# Designing an antibody Fv against barstar

The target is barstar (barnase inhibitor) from Microlunatus: MSGLRGGVRRVLGPAEEVGALLAEDGWDVGLVPRAGDDAALWDGLTSALALPGWFGRNLDALEEALHDLERPTALVVAAWWAYATARPDRWASLLELLTGRSAEEPPLLVVLAD

The starting Fv, numbered sequentially along each chain, is: VH: QVQLVQSGAEVKKPGSSVKVSCKASGGTSNINDISWVRQAPGQGLEWMGWISPSADYTNYAQKFQGRVIITADESSNTAYMELNSLKSEDTAVYYCAKRLPASPESKYIIRSSPFDIWGQGTMVTVSS VL: DIVLTQTPLSLPVSLGDQASISCRSSQSLLHSNGNTYLHWYLQKPGQSPKLLIYKVSNRLSGVPDRFSGSGSGTDFTLKISRVEAEDLGVYFCSQSLRGNRYTFGAGTKLELK

Folding the sequences together gives this model.
């Protein structure tokens, strides 16, 4: 995976395998498991970014947390379509936030896996 | 196993620059996570920065910001550290190092591992 | 930057002695993921540093069990239960909490009396 920069990418491979390859390439890797509702999504993001218990679980809090990243970070979202179909407006807002952050430093790579 | 082999010793004048190479070989080796650490004679270790060509990213210790340039050539599997505007206090052994491999775990793999593979070191002497 | 303070800076011993080296961090090295990112290296004269213990207490493969690490938060200890000649050298603690801005203690020289 050499030469990758931040951004949003879709891959066909299993999320765990993609995550392992990125970790070997020097990325911090967060795995967001399949989420069918808001609670599962925020649980997944909290775990994937190792966020503290006082994390606000909303887009503004997430934006702040992402600006605090100090190293290249990859978010690998497993079965991304599950949340995207369940909550399409909220998915769009989340994706817009992630896309904006992925253009900044340090790099954020968002990987949409099946 | 992965090995890091560095370029030979250098003697430099104050105000000049030095560029040290670090070639990775063996195993599934790559230069996607190479740090540079120096050690002045009789002194402790000082982290200078690291490079991830995969992330197109470098990070430098504040002390060296503006004087150090860390680069990589993936085709030759070699990383480089260039230190500019050399002073006598830059006399040191310069090491490249790789972090202990990340272990796959639950949902968060942080690359905060210590260094387990070190190059042999390159002595850089800065004198008039 | 996180400052690591080692004591003592010099530790004269006889072979067979127990040795104890302290490392104190200016801030907690506990990450929200539950890991504590404090490590110990040994550097023998003319050699590169060698990792002995990572994340407080985990011995790297091949490191004798006479080496043990302990501690939490900001206070950490490396112990050698019976010093052997091959253990002589300079010991460094190091932190990797953020995965960048690594810092090292000034070192503790373990030497014969």
């Amino acid at each position: 995976m050499s030469g990758l920069r931040g951004g949003v990418r879709r891959v066909l491979g299993p999320a765990e395998e993609v995550g392992a390859l990125l970790a070997e390439d020097g990325w911090d890797v967060g795995l967001v498991p399949r989420a069918g509702d808001d609670a599962a999504l925020w649980d997944g993001l909290t775990s994937a970014l190792a966020l503290p218990g006082w994390f606000g679980r909303n887009l503004d809090a997430l934006e702040e947390a992402l600006h605090d990243l100090e190293r290249p970070t990859a978010l690998v979202v497993a079965a991304w379509w599950a949340y995207a179909t369940a909550r399409p407006d909220r998915w769009a807002s989340l994706l817009e936030l992630l896309t904006g952050r992925s253009a900044e430093e340090p790099p954020l790579l968002v990987v949409l896996a099946d | 196993q992965v090995q890091l082999v560095q370029s030979g010793a250098e003697v430099k004048k104050p105000g000049s620059s030095v560029k040290v190479s670090c070639k990775a070989s063996g195993g599934t080796s790559n230069i996607n996570d190479i740090s540079w650490v120096r050690q002045a004679p009789g002194q402790g270790l000082e982290w200078m920065g690291w490079i991830s060509p995969s992330a197109d990213y470098t990070n430098y210790a504040q002390k060296f910001q503006g004087r150090v340039i860390i680069t990589a050539d993936e085709s030759s599997n070699t990383a480089y550290m260039e230190l500019n505007s050399l002073k006598s206090e830059d006399t040191a052994v310069y090491y490249c190092a790789k972090r202990l491999p990340a272990s796959p775990e639950s949902k968060y793999i942080i690359r905060s591992s210590p260094f387990d593979i070190w190059g042999q070191g390159t002595m850089v002497t800065v004198s008039s | 930057d996180i400052v690591l303070t080692q004591t003592p800076l010099s530790l004269p011993v006889s072979l067979g002695d127990q040795a104890s080296i302290s490392c104190r961090s200016s801030q907690s090295l506990l990450h929200s993921n539950g890991n504590t990112y404090l490590h110990w290296y040994l550097q023998k004269p003319g050699q590169s540093p060698k990792l002995l213990i990572y994340k407080v207490s985990n011995r790297l493969s091949g490191v004798p069990d006479r080496f043990s690490g302990s501690g939490s938060g900001t206070d950490f200890t490396l112990k050698i239960s019976r010093v052997e000649a091959e253990d002589l050298g300079v010991y460094f603690c190091s932190q990797s909490l953020r995965g960048n801005r690594y810092t090292f203690g000034a070192g503790t020289k373990l030497e014969l009396k």

Nothing here has been tested in an assay, so all structures and effects on binding are a model's predictions.

## CDR-H3 and its neighboring loops

What happens when the first step swaps VH S to N at position 54, K to P at 107 and I to W at 109, plus VL G to P at 99?

Predicted binding is much weaker, so the starting design remains the template, the best design so far. In it, VH S54 hydrogen-bonds to target M1, L4 and W27, and VH I109 pairs its backbone with target V29. The variant has no reliable pose to show which contacts survive.

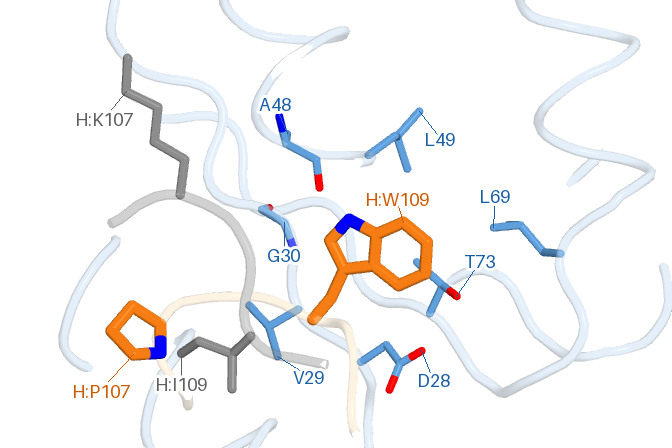
VH I109W and K107P, overlaid on the template's pose near target D28, V29 and A48, with old side chains gray, new ones orange and target residues blue. Only one of the repeated predictions is pictured each time, with dashes for its possible hydrogen bonds; the discussion ignores those that don't recur across predictions.

How does the template respond to VH N to S at position 32, A to W at 55 and K to Q at 107?

Predicted binding weakens sharply, and the swaps are dropped. VH N32 rests against target D25, and VH A55 against target W27 and P72. Tryptophan may be too bulky for alanine's place, though the variant's position is too uncertain to tell.

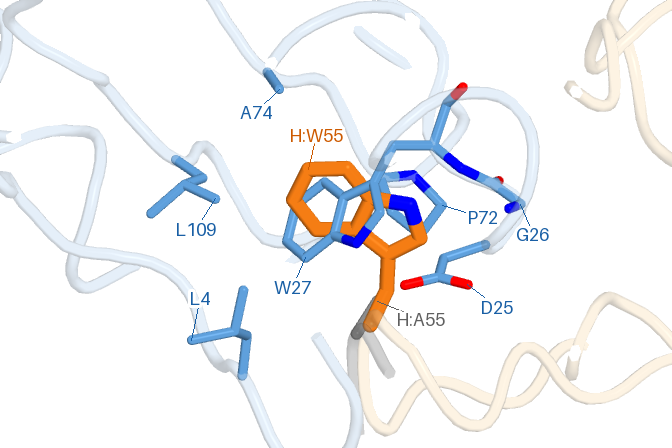
VH A55W, overlaid on the template's pose near target W27 and P72.

What follows from VH K to P at position 107, I to F at 109 and F to D at 115?

Predicted binding is stronger, and this becomes the template. VH F109 lies against target D28 and A50, replacing isoleucine's backbone bond to target V29. VH 107 still only grazes target L31, and VH 115 has no lasting contact. Elsewhere, VH R111 gains a salt bridge to target D28, and VH P53 a backbone bond to target G3. The ring's broad surface may help, but no swap is tested alone.

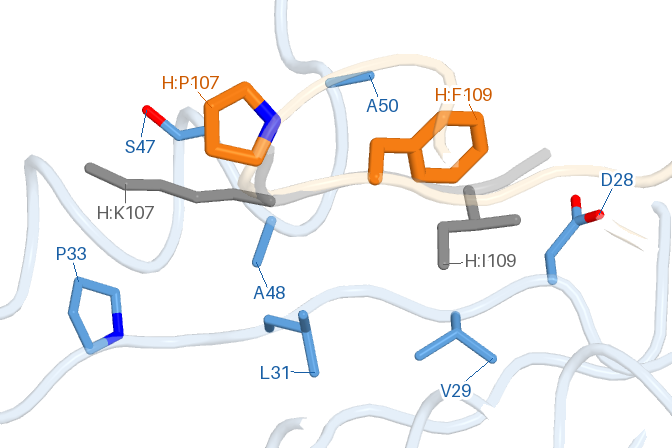
VH I109F and K107P near target D28, L31 and A50.

What comes of VH N to G at position 32, P to H at 107 and R to L at 111?

The result is far weaker predicted binding, and the template stays. Leucine cannot make VH R111's salt bridge to target D28, and glycine lacks the side chain that VH N32 lays against target D25. Either loss could matter, but the model cannot place this variant confidently.

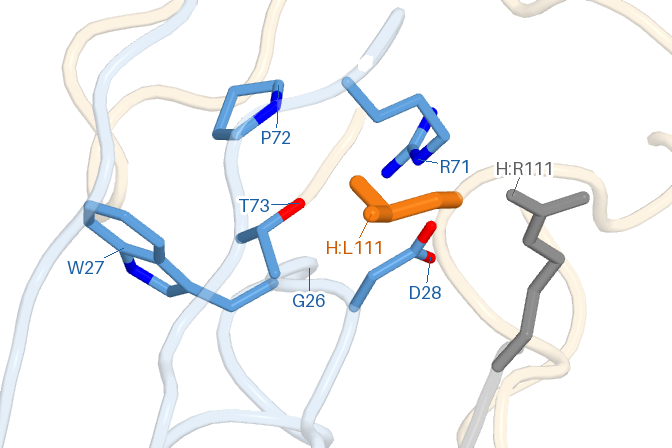
VH R111L, overlaid on the template's pose near target D28 and R71.

## CDR-H2 and the region around target D25

How do VH W to I at position 50, S to D at 54 and R to D at 99 fare with VL G to Y at 99?

Predicted binding is much weaker, and none is kept. Aspartate at VH 99 would remove a like-charge pairing with target R71, but at VH 54 it could create one with target D25. The step also gives up VH W50's ring against target R71 and P72. No dependable pose separates these effects.

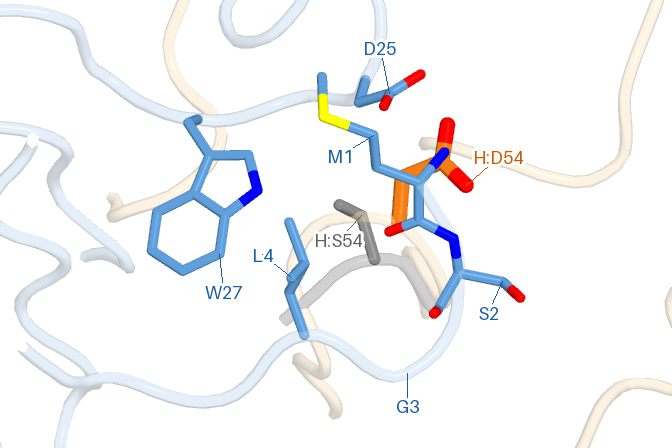
VH S54D, overlaid on the template's pose near target L4, D25 and W27.

What about VH S to N at position 52 and P to A at 53, with VL S to D at 96?

This step strengthens predicted binding and supplies the new template. Where VH S52 only brushes target D25, asparagine hydrogen-bonds to the backbone of target D25 and G26. Its longer amide plausibly reaches what serine cannot. VH N32 also gains a hydrogen bond to target D25. VH A53 loses proline's backbone bond to target G3, and VL 96 stays out of steady contact.

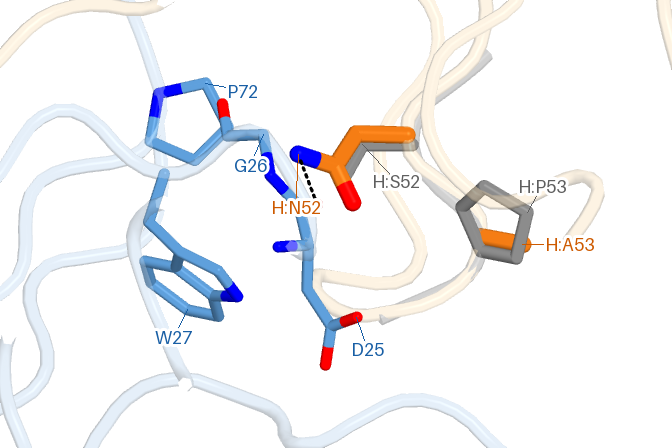
VH S52N and P53A near target D25, G26 and W27.

Where do VH A to H at position 53, S to Q at 54 and Y to V at 108, plus VL S to R at 32, lead?

Predicted binding is weaker, so the template holds. VH Q54 adds a hydrogen bond to target D25, but VH H53 makes no steady contact and VH N52 loses its bond to target G26. VH V108 keeps the backbone pairing with target L31 while trading contact with target P33 for A48. VL R32 shifts its packing from target P52 to A50. The losses may outweigh the additions.

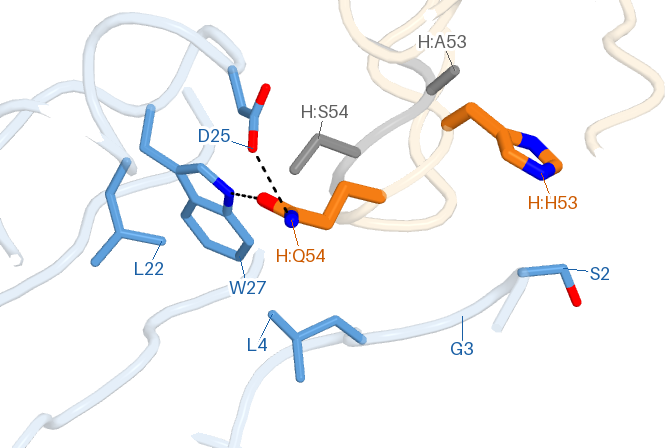
VH S54Q and A53H near target L4, D25 and W27.

What is the effect of VH S to N at position 54, with VL D to F at 96 and G to A at 99?

Predicted binding falls steeply, and the variant is set aside. VH N54 keeps serine's contacts and adds a hydrogen bond to target D25, while VL 96 remains uninvolved. VL A99 touches target E70 but loses glycine's backbone bond to target R71, perhaps because that bond needs glycine's flexibility. VH F109 also leaves target D28, and VL S32 loses its bond to target A50.

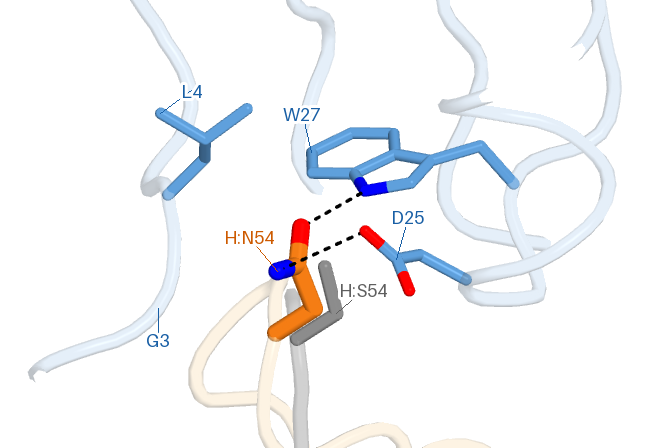
VH S54N near target L4, D25 and W27.

## The surfaces around target A50 and E70

How does the design fare with VH A to Y at position 53 and F to W at 109, plus VL R to L at 98?

Much weaker binding is predicted, leaving the template unchanged. VH Y53 gains a hydrogen bond to the backbone of target M1, and VH W109 spreads across target D28 to G30, A48 and L49. However, VL L98 cannot form arginine's salt bridge to target E70, and VL R101 loses its bridge there too. Extra aromatic contact may not compensate for lost charge pairing.

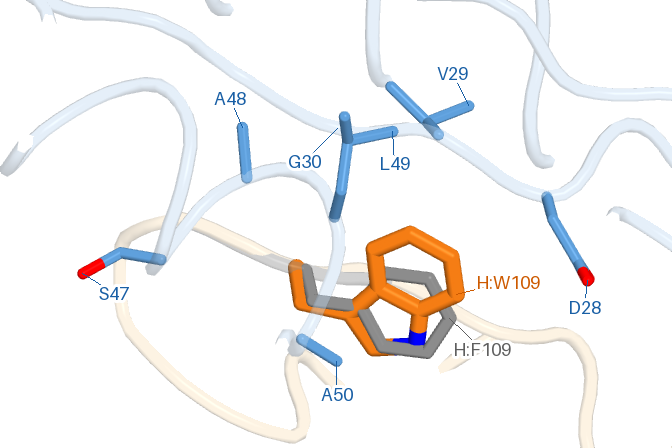
VH F109W near target D28, V29, G30, A48 and L49.

What if VH changes from Y to W at position 57, and VL from S to Y at 32 and G to T at 99?

Predicted binding is far weaker, and these swaps are discarded. In the template, VH Y57 lies against target P72, E105, P106 and P107, while VL S32 and G99 hydrogen-bond to target A50 and R71. Larger side chains could crowd these sites, although no trustworthy pose confirms it.

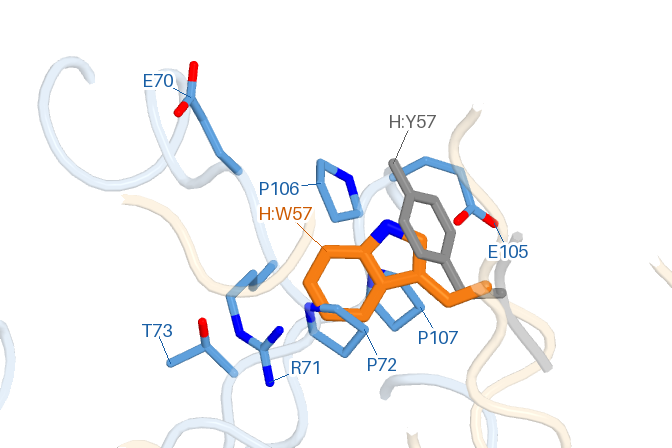
VH Y57W, overlaid on the template's pose near target P72, P106 and P107.

What results from VH F to I at position 109 and D to F at 116, with VL D to N at 96 and R to W at 101?

The template stays, since predicted binding is much weaker. VL W101 forfeits arginine's salt bridge to target E70, again suggesting that this acid favors positive partners. VH I109 keeps contact with target A50 but exchanges target D28 for A48, and VL G99 loses its bond to target R71. Neither VH 116 nor VL 96 steadily touches the target.

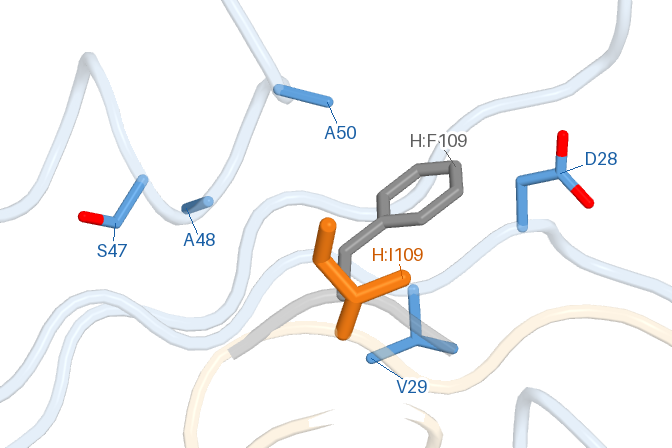
VH F109I near target D28, A48 and A50.

How do VH D to E at position 33, Y to R at 57 and S to N at 112 combine with VL R to M at 98?

They leave predicted binding far weaker and are not retained. Methionine cannot pair with the charge on target E70, and VH R57 removes a ring suited to the target's prolines. VH D33 and S112 sit by target G26 and R71 in the template. With the new pose unresolved, the cause remains uncertain.

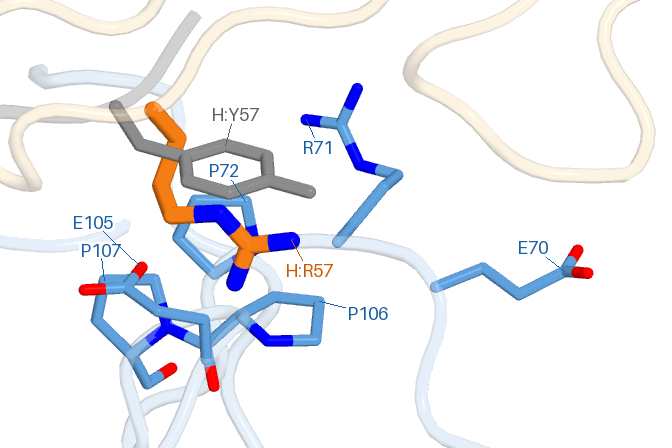
VH Y57R, overlaid on the template's pose near target P72, E105 and P107.

## The stretch from target A23 to V29

What do VH N to F at position 32, S to N at 54, A to P at 55 and I to T at 110 produce?

Predicted binding weakens greatly, so the template is retained. Phenylalanine cannot supply VH N32's hydrogen bond to target D25, proline could distort CDR-H2, and threonine offers target V29 less hydrophobic surface. These remain possibilities, since the model settles on no clear arrangement.

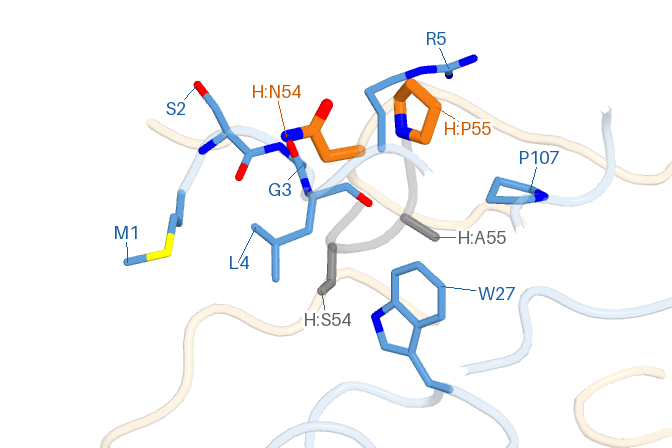
VH S54N and A55P, overlaid on the template's pose near target L4, R5 and W27.

What happens with VH S to V at position 103, I to M at 110 and D to F at 116, plus VL N to S at 100?

Stronger binding is predicted, and the variant takes over as template. VH M110 keeps isoleucine's packing and backbone bond with target V29 and also reaches target A23. VH A102 gains packing and a backbone bond with target A23, and VH S112 a backbone bond to target D28. This apparently offsets losing VH R111's salt bridge to target D28 and the bond from VL 100 to target E70. VH R111 also moves clear of the like-charged target R71. Neither VH 103 nor 116 makes steady contact.

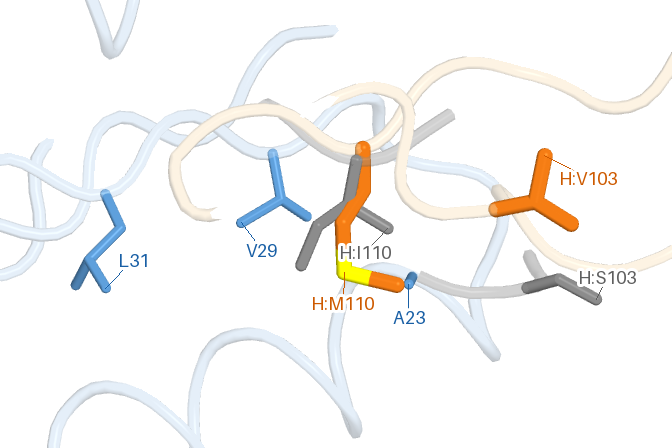
VH I110M and S103V near target A23, V29 and L31.

How does this template take VH A to G at position 55 and F to D at 109, with VL S to N at 100?

Predicted binding is much weaker, and all are dropped. Glycine removes the methyl group beside target W27 and P72, while aspartate puts a charge where VH F109 meets target A50, near the acidic target D28. VL S100 only skims target E70 and R71. Lost nonpolar contact is a plausible cause, but the variant cannot be positioned reliably.

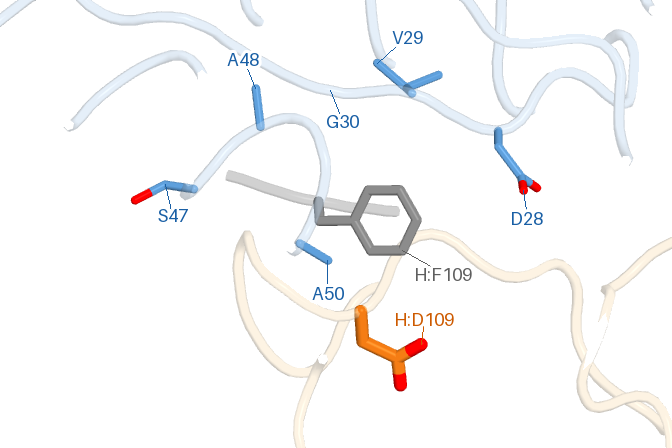
VH F109D, overlaid on the template's pose near target D28 and A50.

What follows from restoring starting residues through VH A to P at position 53 and M to I at 110, and VL D to S at 96 and S to N at 100?

Predicted binding becomes far weaker, so the template stands. VH I110 touches the same target residues as methionine, and VL N100 regains its bond to target E70. VH 53 and VL 96 still make little or no contact. The swapped residues' contacts therefore explain little, but VH A102 loses target A23 and VH S112 stops packing against target R71, suggesting a shift in CDR-H3.

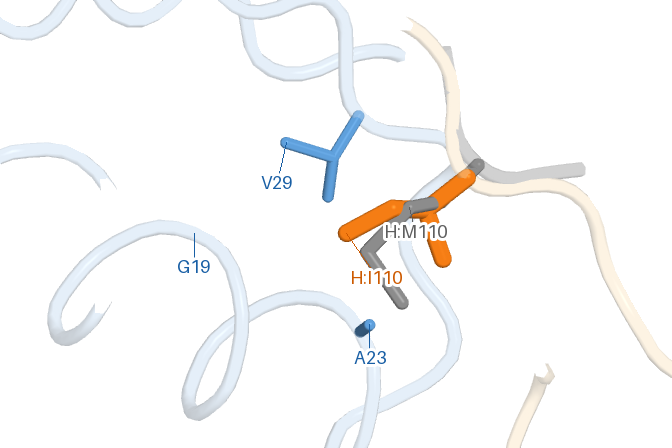
VH M110I near target A23 and V29.

What comes of VH N to K at position 52, Y to N at 57, F to V at 109 and S to Q at 112?

Binding is predicted to be much weaker, and the template is kept. The step removes the VH amide that bonds to target D25 and G26, along with the rings against target P72 and A50. Glutamine may also crowd VH S112's place by target D28 and R71. Without a credible pose, no single swap can be blamed.

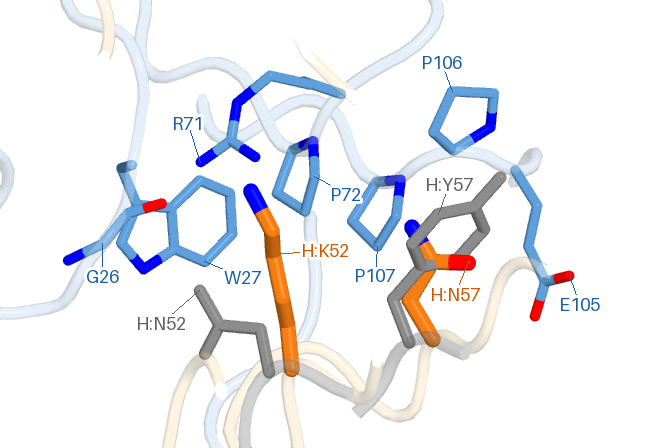
VH Y57N and N52K, overlaid on the template's pose near target G26, P72 and P107.

## The whole interface

The best design carries VH S52N, P53A, S103V, K107P, I109F, I110M, F115D and D116F, with VL S96D and N100S. Its predicted binding is far stronger than the starting design's, and its interface is confidently modelled.

Its sequence is: VH: QVQLVQSGAEVKKPGSSVKVSCKASGGTSNINDISWVRQAPGQGLEWMGWINASADYTNYAQKFQGRVIITADESSNTAYMELNSLKSEDTAVYYCAKRLPAVPESPYFMRSSPDFIWGQGTMVTVSS VL: DIVLTQTPLSLPVSLGDQASISCRSSQSLLHSNGNTYLHWYLQKPGQSPKLLIYKVSNRLSGVPDRFSGSGSGTDFTLKISRVEAEDLGVYFCSQDLRGSRYTFGAGTKLELK

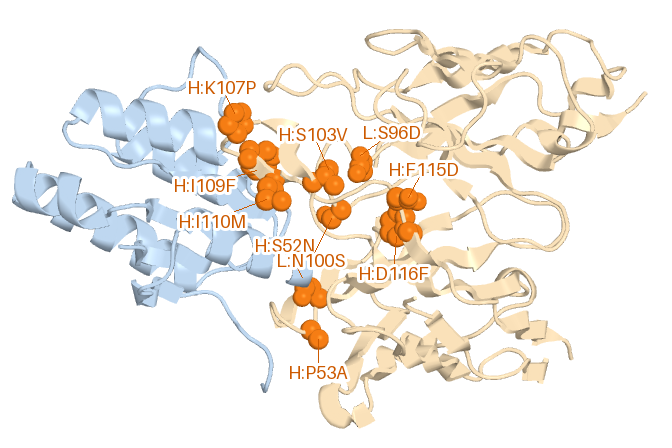
The final complex, with the target pale blue, the binder pale orange and side chains that differ from the start as orange spheres.

Because swaps come in groups, each residue's role is an inference. In CDR-H2, the predictions favor an amide at VH 52 for the backbone of target D25 and G26, and small residues at VH 54 and 55 beside target W27. They also favor aromatic rings at VH 50 and 57 against target P72 and its surroundings.

In CDR-H3, the favored pattern is backbone pairing from VH A102, Y108 and M110 to target A23, L31 and V29, with nonpolar side chains alongside and VH F109 against target A50. Complementary charges complete the modelled interface: VH D33 with target R71, VH D56 with target R5, and VL R98 with target E70.

The predictions argue against enlarging VH S54, replacing VL G99, or removing the arginines facing target E70. Added bulk and extra local contacts do not ensure stronger predicted binding when the neighboring loops lose their hold.